Target, a bacterial Lon proteolytic domain-containing protein: MLVEIQALVSSTKFGAGRRMTQGYDQNRASLLIAVLEKRLGLHLAGEDCFVNVAGGIEVDEPAADLGVIAAIASSFRNLQVAPEVALFGEVGLTGEVRGVLQAQARAREAQTLGFKKLILPESNKKGLEKLLGMRVVGVKNLDEAMDAIF

Starting binder, a 79-residue minibinder: GEEEESEDEREREREREFEKRSRRNLKNLKKMLKNMKKPKKKGLKFQVAGVSGRPRKKSKKLRREIQEAIDEIEEAFAQ

The predicted pose of the binder on its target:
């Protein structure tokens, strides 16, 4: 299914910021925020981070990690992502983007829904170059992912 | 002297930047609350394809936390 992830990073006056989520594991989001701080140097410690998975849906699989990262980074940097971009991927503690199961089925869903660009783990890219009408971009780590997204 | 005047100007600039950022944060917090209430139509959203999801119980906890952050900013500006 297609899932929309919304995030907001907002300054706070008081100590460490809140990490509040709906539809995604709060501990996982906090971990991803720490990865963003350590690997990309985003100063998020004094920021509240709010994450919502729209549509009354709860997602607990790792393929959503890259979407959460992208939403948080977009809000922090105040940079928008083109609406025709979809993505999936697991993010590890060193900032690596890990392959996920059923990448072909996920990519075909993005194509069917009319997305023009799909960002996914490089290790999952093999065999997906045949998806006409959609640019498939593999990424190995968060630095590459940020370049592909923004 | 000259250093004191320059340091005072830097402090005023930091305060202006903090206020500008706080006003942007306030606008975005209110926008997030609005978008959570209505079904999405279009706009700038992060789309994750091919994930498995399940219905969740309704909860107002996230909305209350966002409203609290709004109130904190508005209270600071009222002073």
């Amino acid at each position: 299914m297609l899932v929309e992830i919304q995030a907001l990073v907002s300054s706070t006056k008081f100590g460490a910021g809140r990490r509040m989520t709906q539809g995604y594991d709060q501990n996982r989001a906090s971990l991803l925020i720490a990865v963003l701080e350590k690997r990309l140097g985003l100063h998020l410690a004094g920021e509240d981070c709010f994450v919502n998975v729209a549509g009354g849906i709860e997602v607990d699989e790792p393929a959503a990690d890259l979407g959460v990262i992208a939403a948080i980074a977009s809000s922090f940097r105040n940079l928008q992502v083109a609406p025709e971009v979809a993505l999936f991927g697991e993010v590890g503690l060193t900032g690596e983007v890990r392959g996920v199961l059923q990448a072909q089925a996920r990519a075909r869903e993005a194509q069917t829904l009319g997305f023009k660009k799909l960002i996914l783990p490089e290790s999952n890219k093999k065999g997906l170059e045949k998806l006409l009408g959609m640019r498939v971009v593999g990424v190995k780590n968060l630095d590459e992912a940020m370049d592909a997204i923004f | 002297g000259e250093e004191e005047e320059s340091e005072d100007e830097r402090e005023r600039e930091r305060e202006r930047e903090f206020e500008k950022r706080s006003r942007r944060n306030l606008k975005n917090l209110k926008k997030m609350l609005k978008n959570m209430k209505k079904p999405k139509k279009k706009g700038l959203k992060f789309q994750v394809a091919g994930v498995s999801g399940r219905p969740r119980k309704k909860s107002k906890k996230l909305r209350r936390e966002i409203q609290e952050a709004i109130d904190e900013i508005e209270e600071a500006f009222a002073q």

The site spans the target's opening strand, neighboring helices and a sheet face bearing Leu8, Met20 and Phe50. The binder lays a strand along the opening strand and sets two helices against the sheet. All structures and binding effects here are computed predictions, and none has been measured.

What happens on changing binder phenylalanine 46 to isoleucine? The mutant scores level with the starting design, which remains the current lead. This strand residue keeps its backbone hydrogen bond to target Ile5 and its packing on Ala70, Ala71 and Val81, trading Ser74 for Gly67 and Leu87. The largely hydrophobic pocket seems to accept either shape.

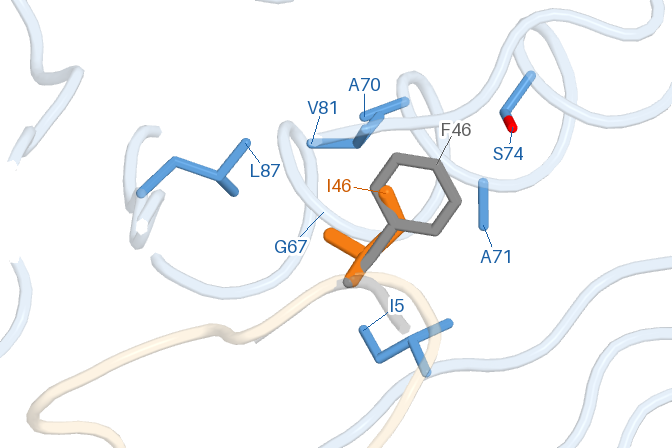
Phenylalanine 46 to isoleucine near target Ile5, Ala70 and Leu87, with the old side chain gray, the new one orange and target residues blue. Here and below, any dashes link polar atoms that lie close in one sampled model; a bond that most other predictions lack is treated as absent in the text.

How does glycine 50 to methionine fare in the same strand? The predicted effect is neutral, so the lead stands. Methionine adds packing on target Leu2, Ala86 and Ala110, but the backbone bonds to Met1 and Glu109 disappear, as does binder Phe46's bond to Ile5. New packing may simply offset poorer strand pairing.

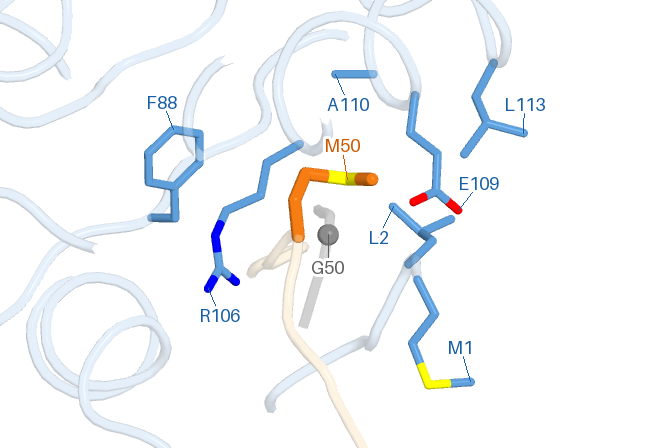
Glycine 50 to methionine near target Met1, Leu2 and Arg106.

What about glycine 50 to proline with serine 52 to isoleucine? This mutant ties with the current lead and is set aside. Proline rests on target Leu2 and Phe88 but, lacking an amide hydrogen, cannot pair as glycine does, and the Met1 bond is lost. In the following loop, Ile52 keeps the backbone bond to target Glu61 and adds packing there.

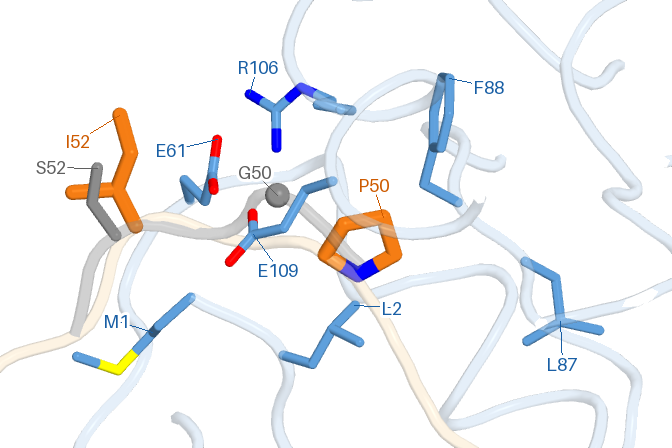
Glycine 50 to proline and serine 52 to isoleucine near target Leu2, Glu61 and Phe88.

Suppose lysine 45 goes to leucine and isoleucine 66 to leucine? The prediction hardly moves, and neither is kept. Loop residue 45 gives up a salt bridge with target Glu4 and leans on Gln6, while residue 66, in the second helix, still touches target Phe50. That salt bridge appears dispensable.

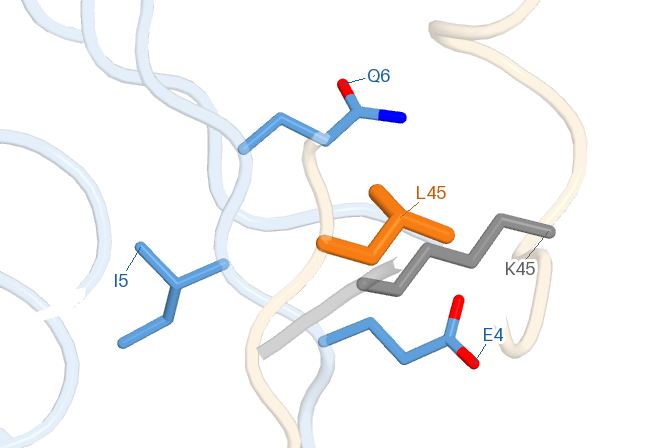
Lysine 45 to leucine near target Glu4, Ile5 and Gln6.

How does phenylalanine 46 to leucine do alongside glutamate 65 to leucine? The mutant scores below the current lead and is dropped. No reliable complex is predicted, so only the old contacts offer clues. Phe46 fills the pocket by target Ala70, and Glu65, in the second helix, pairs with target Arg18 and touches Met20. Leucine may fit the pocket less well than isoleucine, or the lost charge may matter.

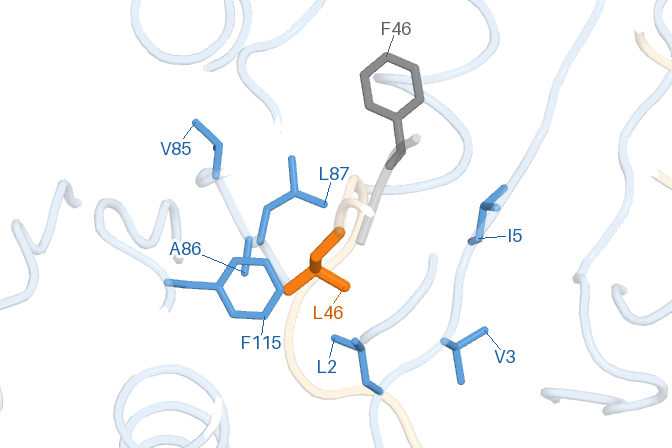
Phenylalanine 46 to leucine, overlaid on the earlier design's pose, near target Val3, Ile5 and Leu87.

What follows from valine 51 to tryptophan with glutamate 72 to glutamine? The predicted effect is negative, and the lead is unchanged. The model cannot place this mutant with confidence. Val51 ends the binder strand, nestled among target Val3, Val59, Glu61 and Ala63, where tryptophan could be too large. Glutamine also removes the second helix's salt bridge from Glu72 to target Arg18, so the cause is unresolved.

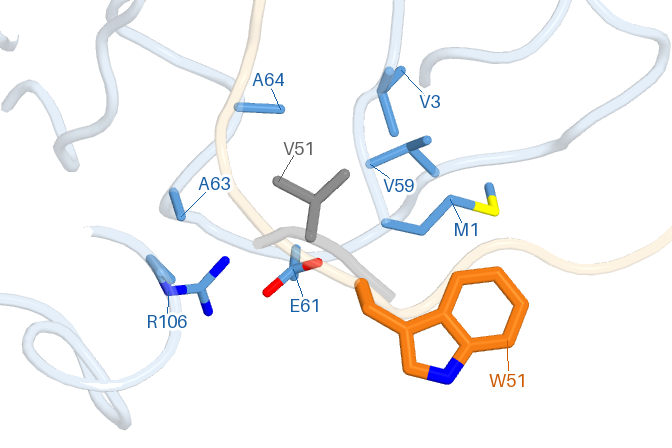
Valine 51 to tryptophan near target Val3, Val59 and Ala63.

And leucine 44 to isoleucine with leucine 62 to phenylalanine? The mutant scores about the same and is not adopted. Loop residue 44 goes from no stable contact to grazing target Ala7. In the second helix, Phe62 retains leucine's contacts with target Met20, Gln22, Phe50 and Asn52 and reaches Thr21 and Val51, while binder Met36 loses Asn52. The sheet apparently has room for a ring without rewarding it.

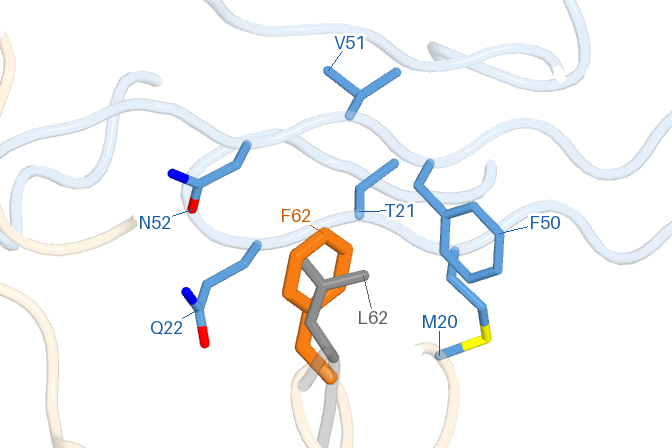
Leucine 62 to phenylalanine near target Met20, Gln22 and Phe50.

What if leucine 62 goes to valine and glutamate 72 to leucine? This pair scores below the current lead and is discarded. Its binding mode is uncertain. Valine may be too short to cover the patch that leucine and phenylalanine reach, and it suits helices less well. However, Glu72's bridge to target Arg18 is again removed, and either substitution could be responsible.

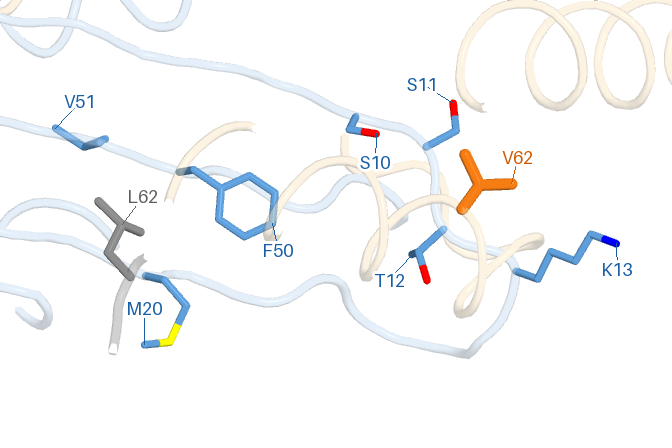
Leucine 62 to valine, overlaid on the earlier design's pose, near target Met20, Phe50 and Val51.

Where do phenylalanine 46 to tryptophan and arginine 54 to tyrosine leave the design? It scores on a par with the current lead, which stays. Tryptophan loses the pocket contacts and only brushes target Val3 and Ile5. Loop residue Tyr54 packs on target Glu58, replacing a backbone bond there and a salt bridge with Asp60. The contacts do not explain why these losses cost so little.

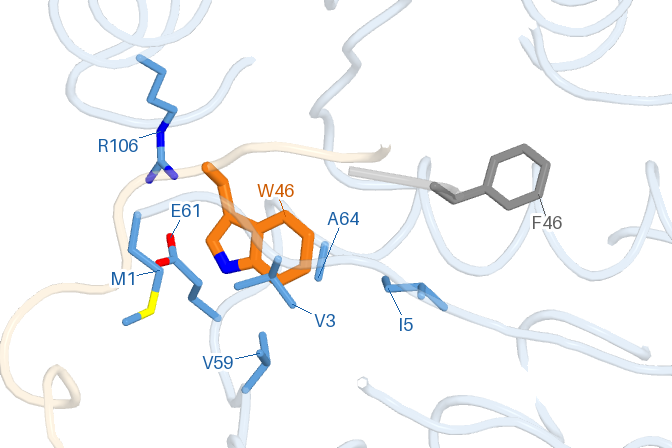
Phenylalanine 46 to tryptophan, with the old binder overlaid on the new pose, near target Val3, Ile5 and Val59.

What does alanine 49 to valine do? Its predicted effect is negligible, and it is not retained. Valine, a good strand former, keeps the contact with target Ala110 and adds Ala86 and a backbone bond to Leu87. It fits, but the additions are evidently too small to register.

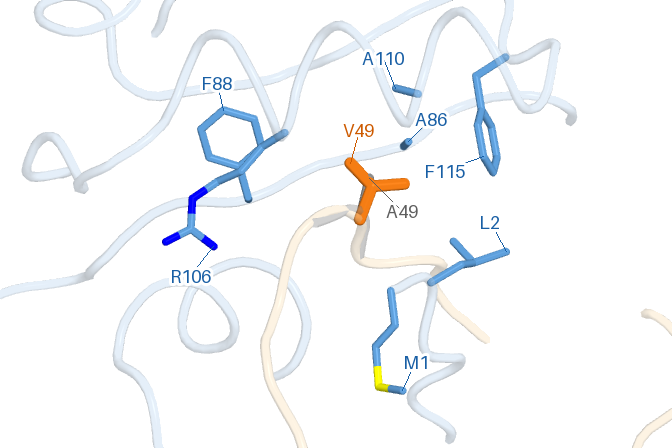
Alanine 49 to valine near target Ala86, Ala110 and Phe115.

How about arginine 21 to glutamine with alanine 69 to glutamate? The mutant falls below the current lead and is rejected. No dependable pose emerges. Arg21, in the first helix, only skims target Ser11 and Glu47, whereas Ala69, in the second, sits on target Phe50. A carboxylate beside that ring and near target Asp48 is a plausible problem, though it is not tested alone.

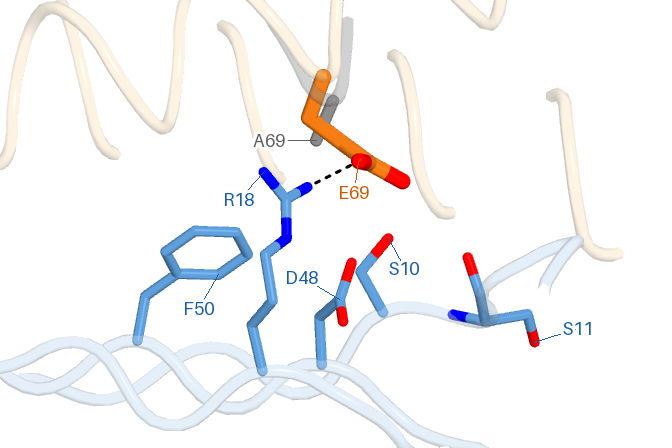
Alanine 69 to glutamate near target Arg18, Asp48 and Phe50.

What is the effect of arginine 56 to threonine? It is predicted to be negative, so arginine stays. The mutant has no convincing docked position. From the binder's loop, Arg56 lies along target Gln22, Gly56 and Ile57 and donates hydrogen bonds to the backbone of Val53 and Ile57. Threonine probably lacks the reach and the donors to replace it.

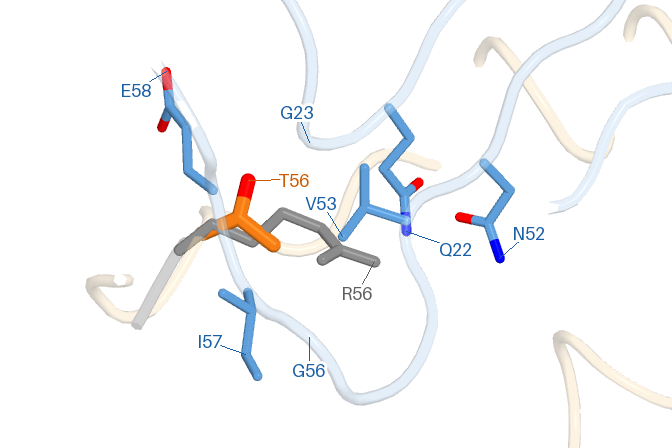
Arginine 56 to threonine near target Gln22, Val53 and Ile57.

How does asparagine 25 to glutamate compare? The mutant scores above the current lead and takes its place. In the first helix, asparagine merely touches target Ser10, while glutamate also forms a hydrogen bond with it. The longer side chain and its carboxylate likely make a better acceptor for the serine.

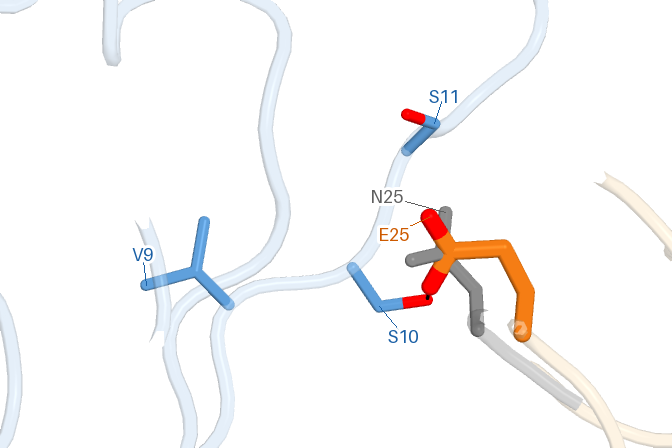
Asparagine 25 to glutamate near target Val9, Ser10 and Ser11.

With Glu25 in place, what does methionine 32 to lysine do? It scores far below the current lead and is abandoned. The complex is no longer confidently modelled. Met32 reaches from the first helix onto target Gln6, Ala7, Leu8, Phe50 and Val51. Lysine is similar in length, but burying its charge on this mostly nonpolar patch would probably be costly.

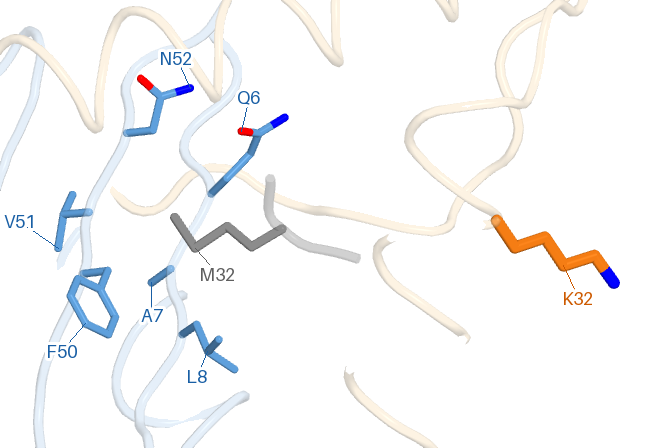
Methionine 32 to lysine, overlaid on the earlier design's pose, near target Ala7, Leu8 and Phe50.

What about methionine 32 to phenylalanine with phenylalanine 46 to isoleucine? The predicted effect is strongly positive, and this mutant becomes the current lead. Phe32 covers target Gln6, Ala7, Leu8 and Phe50, where a rigid hydrophobic ring may sit better than flexible methionine. Ile46 again reaches target Gly67 and Leu87, and binder Ala49 gains a backbone bond to Leu87, although binder Glu65 loses its bridge to Arg18. Ile46 alone is neutral in the starting design, but Phe32 is never tried alone, so the gain belongs to the pair.

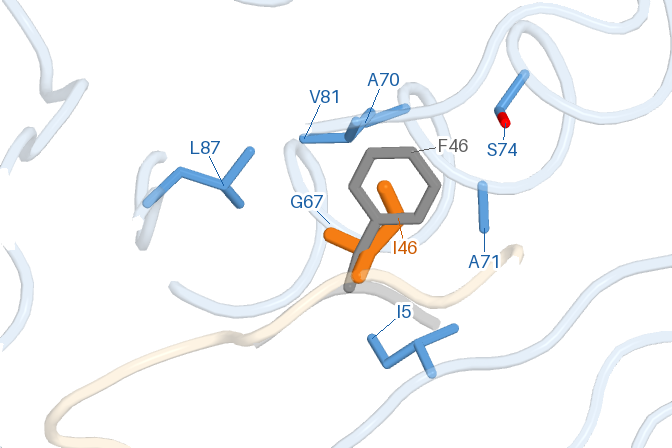
Phenylalanine 46 to isoleucine near target Gly67, Ala70 and Leu87.

How do lysine 45 to glycine and alanine 49 to valine fare together? The mutant scores above the current lead, and both substitutions are carried forward. Gly45 gives up the salt bridge to target Glu4, which binder Gln47 now touches. Val49 extends alanine's packing from target Ala110 to Ala86 and Phe115. A more flexible loop might help the strand settle, but with valine neutral on its own earlier, neither substitution can claim the gain.

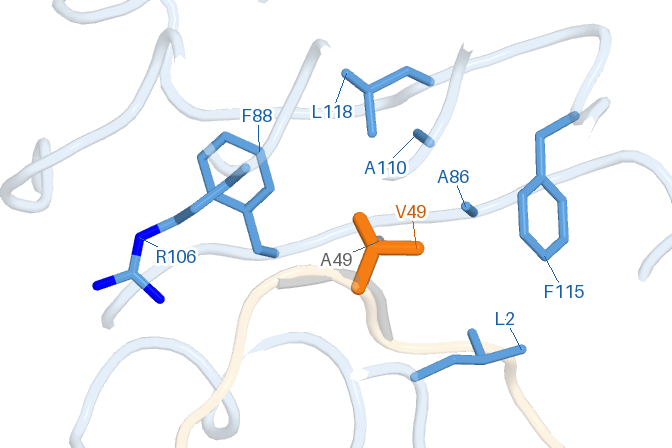
Alanine 49 to valine near target Ala86, Ala110 and Phe115.

What happens with glutamate 25 to asparagine and leucine 44 to glycine? The score is essentially unchanged, and the current lead holds. Asn25 bonds to the backbone of target Ser11 instead of to Ser10, while Gly44, replacing a residue without stable contacts, just grazes target Glu4. The substitute bond may compensate, suggesting that glutamate's advantage depends on its context.

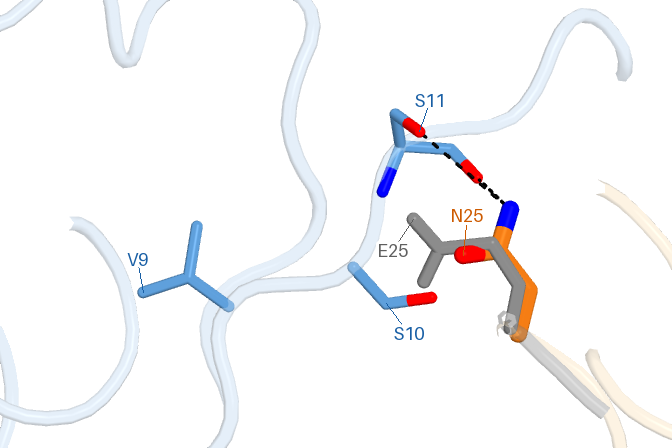
Glutamate 25 to asparagine near target Val9, Ser10 and Ser11.

The best design overall carries Glu25, Phe32, Gly45, Ile46 and Val49, and scores far above the start with a confidently predicted interface.

Its sequence: GEEEESEDEREREREREFEKRSRRELKNLKKFLKNMKKPKKKGLGIQVVGVSGRPRKKSKKLRREIQEAIDEIEEAFAQ

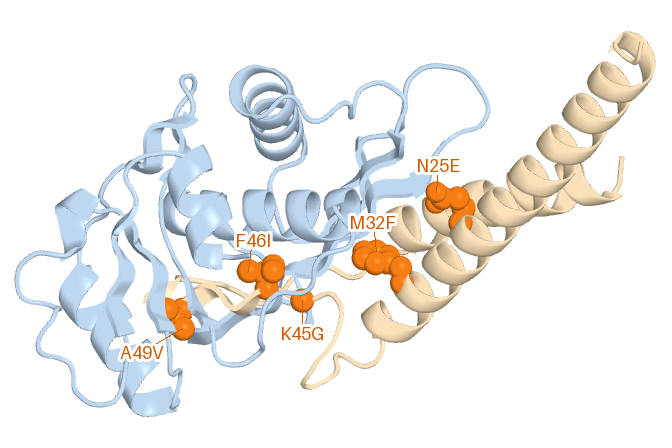
The final complex, with the target pale blue, the binder pale orange and side chains that differ from the start as orange spheres.

For this target, the predictions favor a binder strand that pairs with target Met1, Val3, Ile5 and Leu87 and carries compact hydrophobic side chains: isoleucine at 46 and valine at 48, 49 and 51. Glycine at 45 suits the entry to that strand, and extra bulk at 50 brings no gain. Over target Leu8, Met20 and Phe50, they favor nonpolar helix faces, with phenylalanine at binder position 32, leucine or phenylalanine at 62, and leucine or isoleucine at 66. The polar anchors are binder Arg56, reaching the target's backbone, and a hydrogen-bonding residue at 25, facing target Ser10 and Ser11.

The clearest things to avoid are lysine at binder position 32 and threonine at 56. Paired substitutions give less certain warnings against tryptophan at 51, valine at 62, glutamate at 69, leucine at both 46 and 65, and removing Glu72's charge opposite target Arg18.